Student: The target is a CRAL-TRIO domain-containing protein from the Culex pipiens complex.

Target sequence: MAFDTTTPSSNKCNLDLNSEELQRMMTVVDMGILPQTTPEGYKIIVVRLADTDASKFSQISYSKFAAIALEEWLKEDGLAEGHVIIYDFTGCHLGHIAKLGVFPTKNYLYYIQEALPIRMKGMHFANIPSFVDKILLLMKPFMKRELIPIELTGLFHTNFGEKRLGPA

Starting binder: EKNFDIFFSGSSDSGILNLDVFNIYLDVLFKEFRKLRKKALASSSNSREALFEFFRAQKKKYEKFAPRFEELQKKSKKKK

Tutor: All structures and binding outcomes here are computer predictions, not measurements.

Student: What happens with the binder swaps L41N and F55N?

Tutor: The design underperforms badly in silico. In the binder's first helix, Leu41 rests against target Gln23 and Met26, which asparagine only grazes. In the second, Phe55 lies against target Ile33, Ala69, Glu72 and Trp73, while Asn55 holds just Trp73, with a hydrogen bond. Lost hydrophobic packing probably explains the drop, though either swap could be responsible.

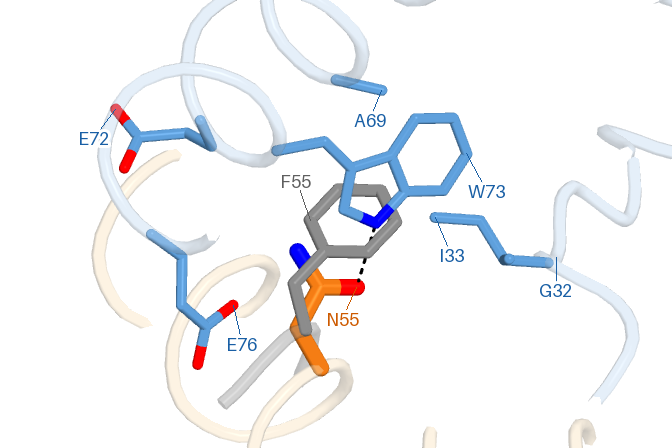
F55N near target Ile33, Ala69, Glu72 and Trp73, with the old side chain gray, the new one orange and target residues blue. Here and below, any dashes link polar atoms that lie close in one sampled model; only those that persist from model to model count as bonds in the text.

Student: And L29F with R37Y, both in the first helix?

Tutor: Predicted binding is weaker. Phe29 trades target Pro35 for Gly32. Tyr37 hydrogen-bonds to the backbone of target Gln23 but gives up arginine's salt bridge to Asp30. The binder also shifts, perhaps to accommodate the rings.

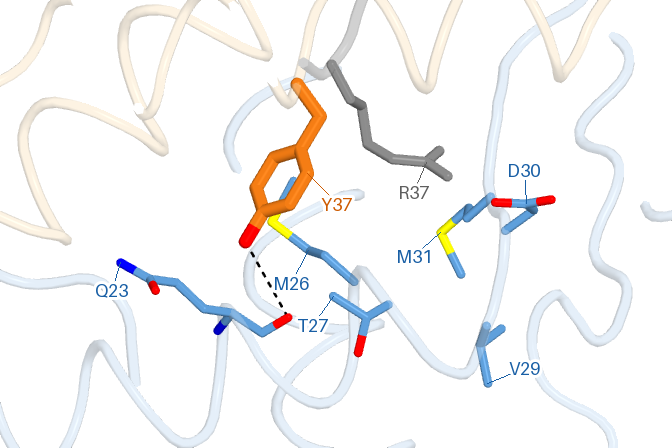
R37Y beside target Gln23, Met26 and Asp30.

Student: What about R48E and L51T, in the second helix?

Tutor: This pair is predicted to bind far more weakly. Binder Arg48 forms salt bridges with target Glu71 and Glu72, which glutamate cannot make and would likely repel. The smaller Thr51 loses leucine's contacts with target Met26, Ala69 and Glu72, touching Phe65 and Ile68 as the binder moves.

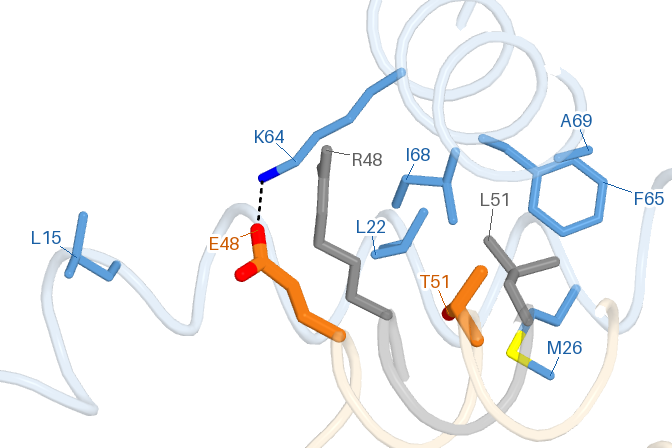
L51T and R48E near target Leu22, Phe65 and Ile68.

Student: Next, F8H and S47P?

Tutor: They outperform the start in silico and give the new running best. His8, in the binder's opening loop, lets go of target Gln36. Pro47 loses serine's hydrogen bond to the target Ser19 backbone, but still touches Ser19 and Leu22 and adds Gln23. Proline often suits the beginning of a helix, as here, although neither swap is tested alone.

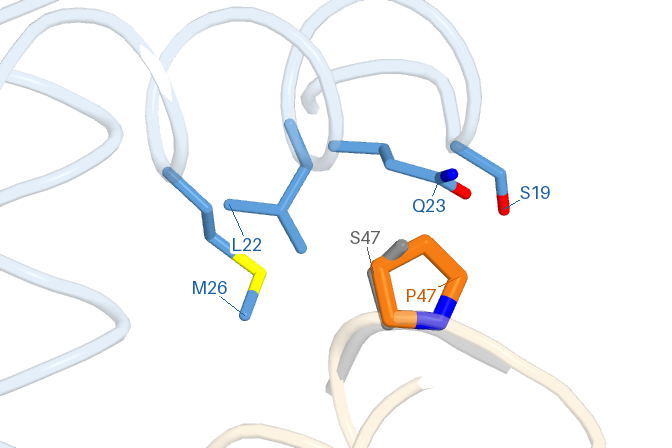
S47P beside target Ser19, Leu22 and Gln23.

Student: How do F7L and R34E fare on that background?

Tutor: Predicted binding is about unchanged, so neither is kept. Binder loop residue 7 leaves target Gln36, and first-helix residue 34 loses its salt bridge to target Asp30. Those contacts seem dispensable, or a new salt bridge from binder Lys59 to target Glu76 compensates.

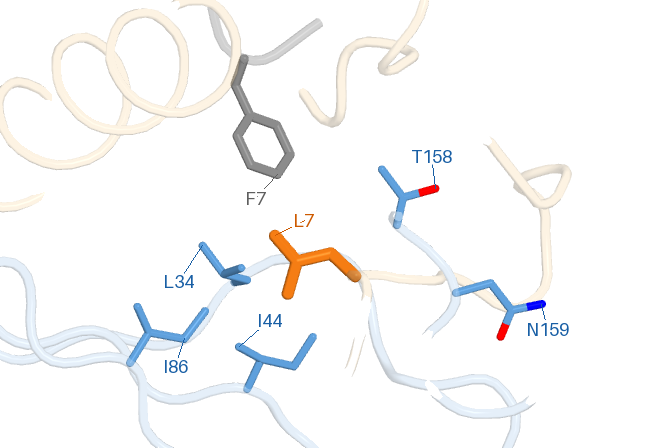
F7L, with the old binder overlaid on the new pose, near target Leu34, Ile44 and Thr158.

Student: What do L26A and K59E do?

Tutor: They underperform the running best in silico. First-helix Leu26 only brushes the target, as does alanine. In the second helix, Lys59 hydrogen-bonds to the backbone of target Glu76, whereas Glu59 rests on Trp73, and the binder shifts. Negative charge may be unwelcome beside this acidic stretch.

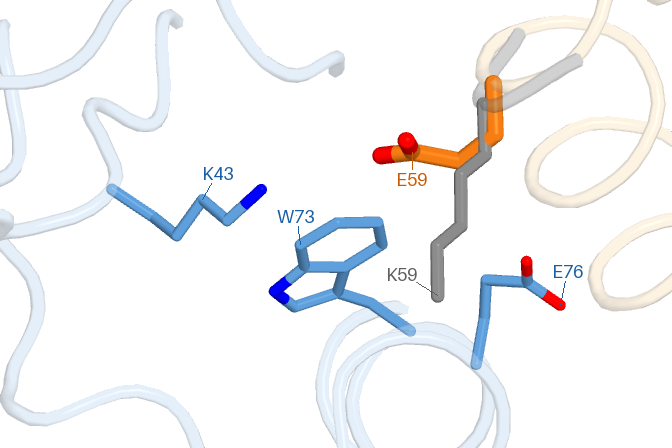
K59E near target Lys43, Trp73 and Glu76.

Student: And R37M with L51I?

Tutor: The result is roughly level in silico, and the running best stays. Binder Met37 loses the salt bridge to target Asp30 but keeps Met26 and adds Phe65. Ile51 retains most of leucine's neighbors, exchanging target Leu22 for Ile68. Hydrophobic side chains of similar bulk appear adequate at both positions.

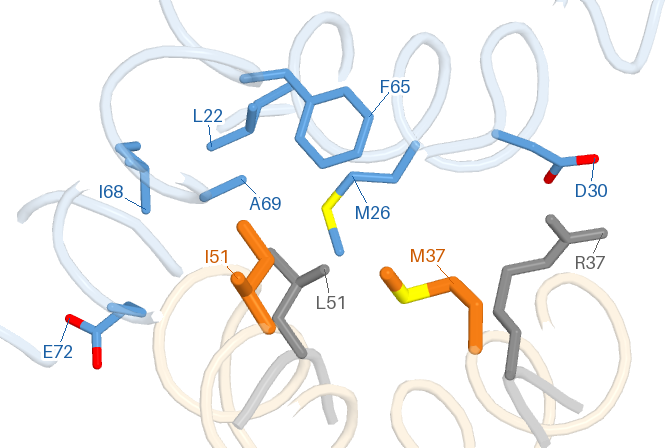
L51I and R37M among target Met26, Asp30, Phe65 and Ile68.

Student: What about I16K and R48M?

Tutor: Predicted binding weakens sharply. In the binder's loop, Ile16 lies against target Leu155 and His157, while lysine hardly reaches Leu155. Met48 touches target Leu22 and Ile68 but cannot pair with Glu71 and Glu72. Both replacements of Arg48 accompany large losses, suggesting its charge matters, though each has a companion swap.

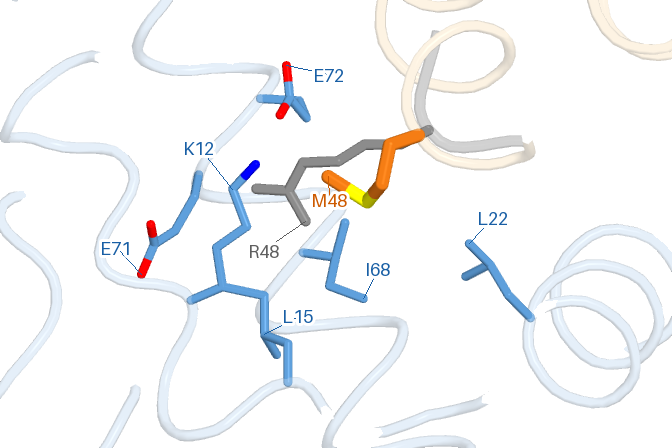
R48M near target Leu22, Ile68, Glu71 and Glu72.

Student: Suppose the step is G15K with F55K?

Tutor: It underperforms by a wide margin in silico. In the loop, Lys15 keeps glycine's backbone pairing with target Thr158, though some hydrogen bonding there goes. Lys55 touches target Trp73 and gains a salt bridge to Asp77, but abandons Ile33, Ala69 and Glu72. As with asparagine, a polar interaction seems a poor substitute for the ring.

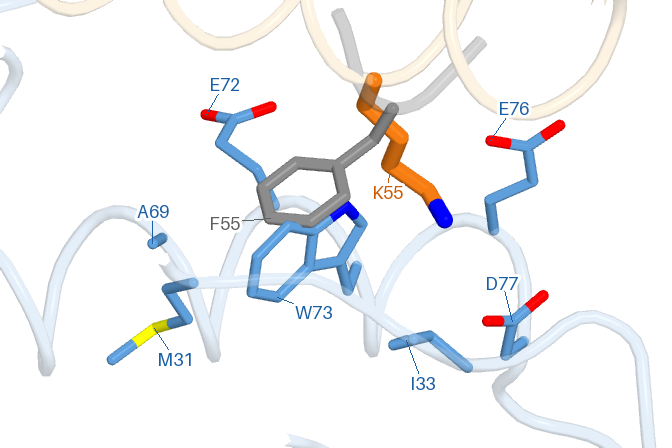
F55K near target Ile33, Trp73 and Asp77.

Student: What comes of E1M and F65L?

Tutor: This design is predicted to bind more tightly and becomes the running best. Neither residue at the binder's N-terminus holds the target, and second-helix Leu65 only grazes target Pro35, so their own contacts don't explain the gain. Elsewhere, binder Phe7 moves from target Gln36 to Phe156, Leu26 meets Val46, and Phe30 adds Met31.

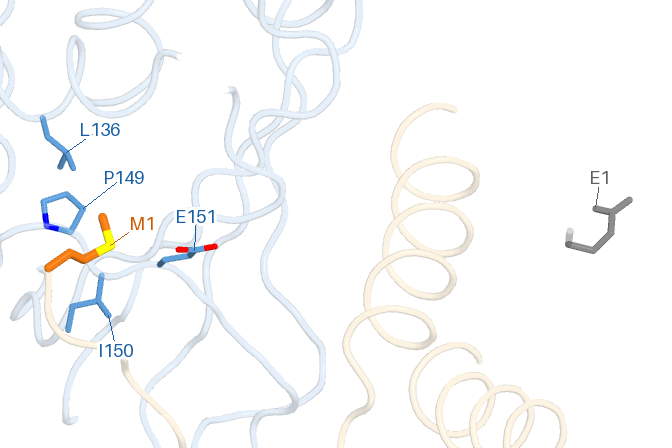
E1M, with the old binder overlaid on the new pose, near target Leu136, Pro149 and Ile150.

Student: With those carried forward, what about L29V and N46S?

Tutor: The pair underperforms in silico. The shorter Val29 touches target Leu34 instead of Pro35, and neighboring binder Phe30 loses target Met31 and Gly32. Position 46, between the binder's helices, makes no lasting contact either way, which makes valine the likelier cause.

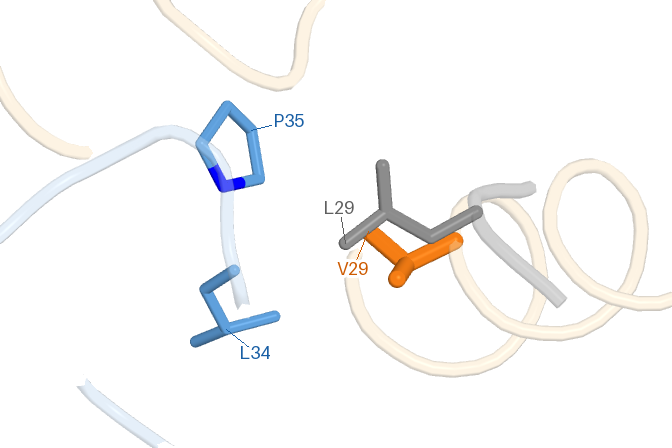
L29V beside target Leu34 and Pro35.

Student: And L19A with F33Y, in the first helix?

Tutor: Much weaker binding is predicted. Leu19 skims target Leu152 and Gly154, while alanine settles on Phe156. Tyr33 keeps phenylalanine's contact with target Gly32 and adds a hydrogen bond to the Ile33 backbone. However, the binder shifts, and its loop loses contacts with target Leu155, Phe156 and Thr158, which may be the real cost.

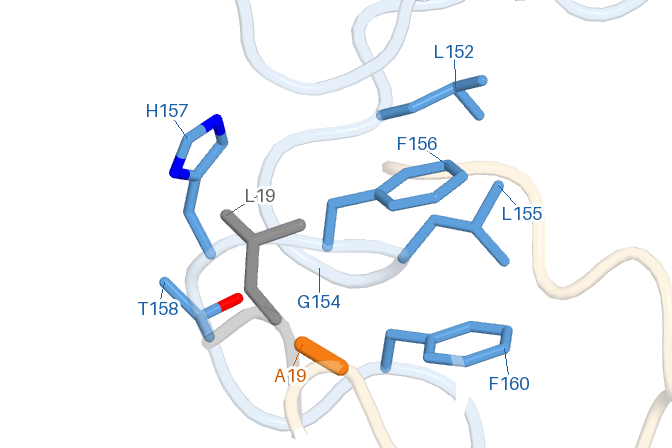
L19A near target Leu152, Gly154 and Phe156.

Student: What if F33Y comes with I6K instead?

Tutor: That also underperforms in silico, though less severely. Binder Tyr33 makes the same hydrogen bond, and loop residue 6 loses its light touch on target Leu155 and Phe156. The extra bond brings no net gain in either pairing, and the earlier, larger drop hints that Leu19 helps seat the binder.

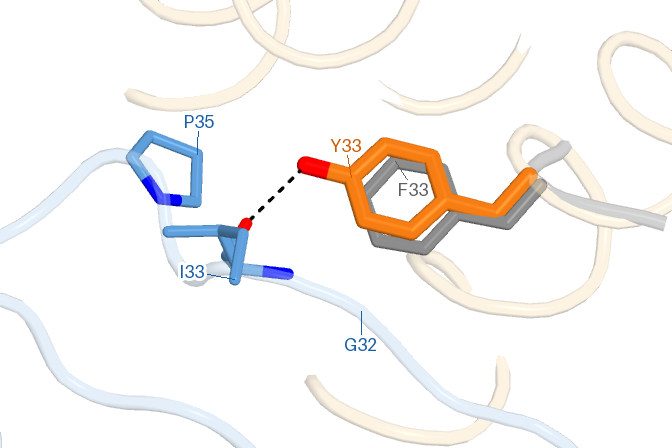
F33Y beside target Gly32, Ile33 and Pro35.

Student: How about F7I and L29V?

Tutor: They are predicted to bind more weakly. Binder Phe7 now lies against target Phe156 and His157, whereas isoleucine just brushes His157, and the pose changes. Val29 again loses target Pro35. Since the earlier step containing F7L is neutral and both steps containing L29V fall behind, valine remains a suspect.

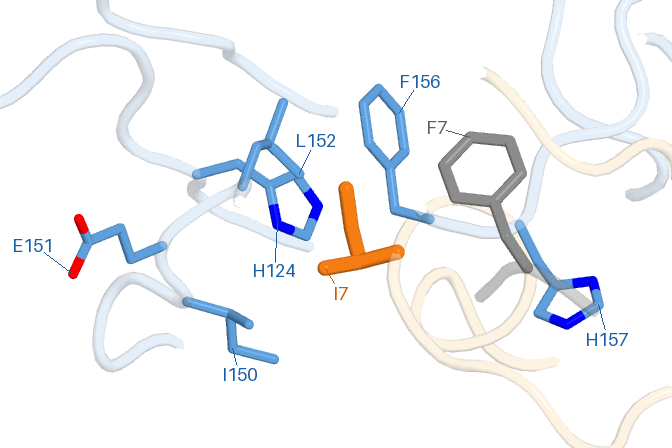
F7I, with the old binder overlaid on the new pose, near target Leu152, Phe156 and His157.

Student: And L17E with A66L?

Tutor: There is little change in silico, so the running best stands. In the loop, Glu17 loses leucine's backbone pairing with target Phe156 and its packing on Phe156 and Thr158. In the second helix, Leu66 keeps target Pro35 and adds Gln36, and the binder shifts. The swaps may offset each other, but the contacts don't settle it.

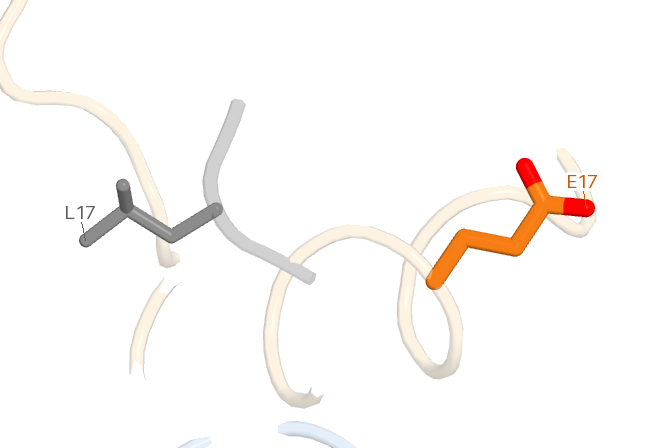
L17E, with the old binder overlaid on the new pose and no target residue close enough to draw.

Student: Which design is best overall?

Tutor: The one carrying E1M, F8H, S47P and F65L. It far outperforms the start in silico, with a confidently predicted interface.

Final binder: MKNFDIFHSGSSDSGILNLDVFNIYLDVLFKEFRKLRKKALASSSNPREALFEFFRAQKKKYEKLAPRFEELQKKSKKKK

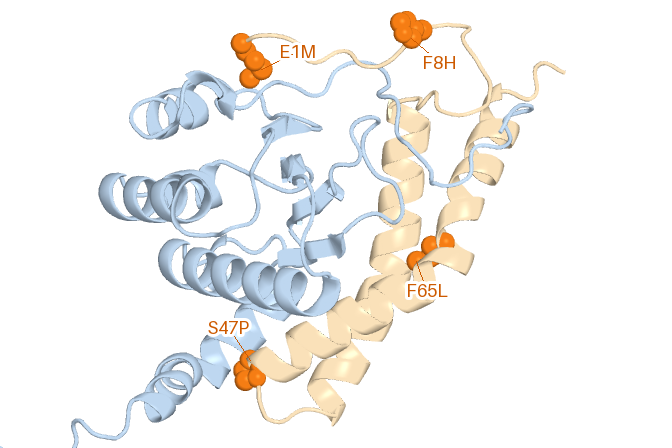
The final complex, with the target pale blue, the binder pale orange and side chains that differ from the start as orange spheres.

Student: So what does this target want from a binder?

Tutor: The predictions favor hydrophobic packing bordered by positive charge, although paired swaps leave individual credit uncertain. Binder position 55 suits an aromatic ring against target Ile33, Ala69 and Trp73, and position 51 suits leucine or isoleucine against Met26 and Ala69. Binder Arg48 and Lys59 complement target Glu71, Glu72, Glu76 and Asp77.

In the binder's first helix, the predictions favor leucine at 19, 29 and 41, and phenylalanine at 33. Binder Phe22 and Phe30 also pack extensively but are untested. The binder's loop lies along target Leu155 to Thr158, and proline fits at binder position 47.

The swaps to avoid, by these predictions, put polar residues at binder position 55, remove positive charge at 48 or 59, or change the size of Leu29. An added hydrogen bond or salt bridge seems not to repay lost packing.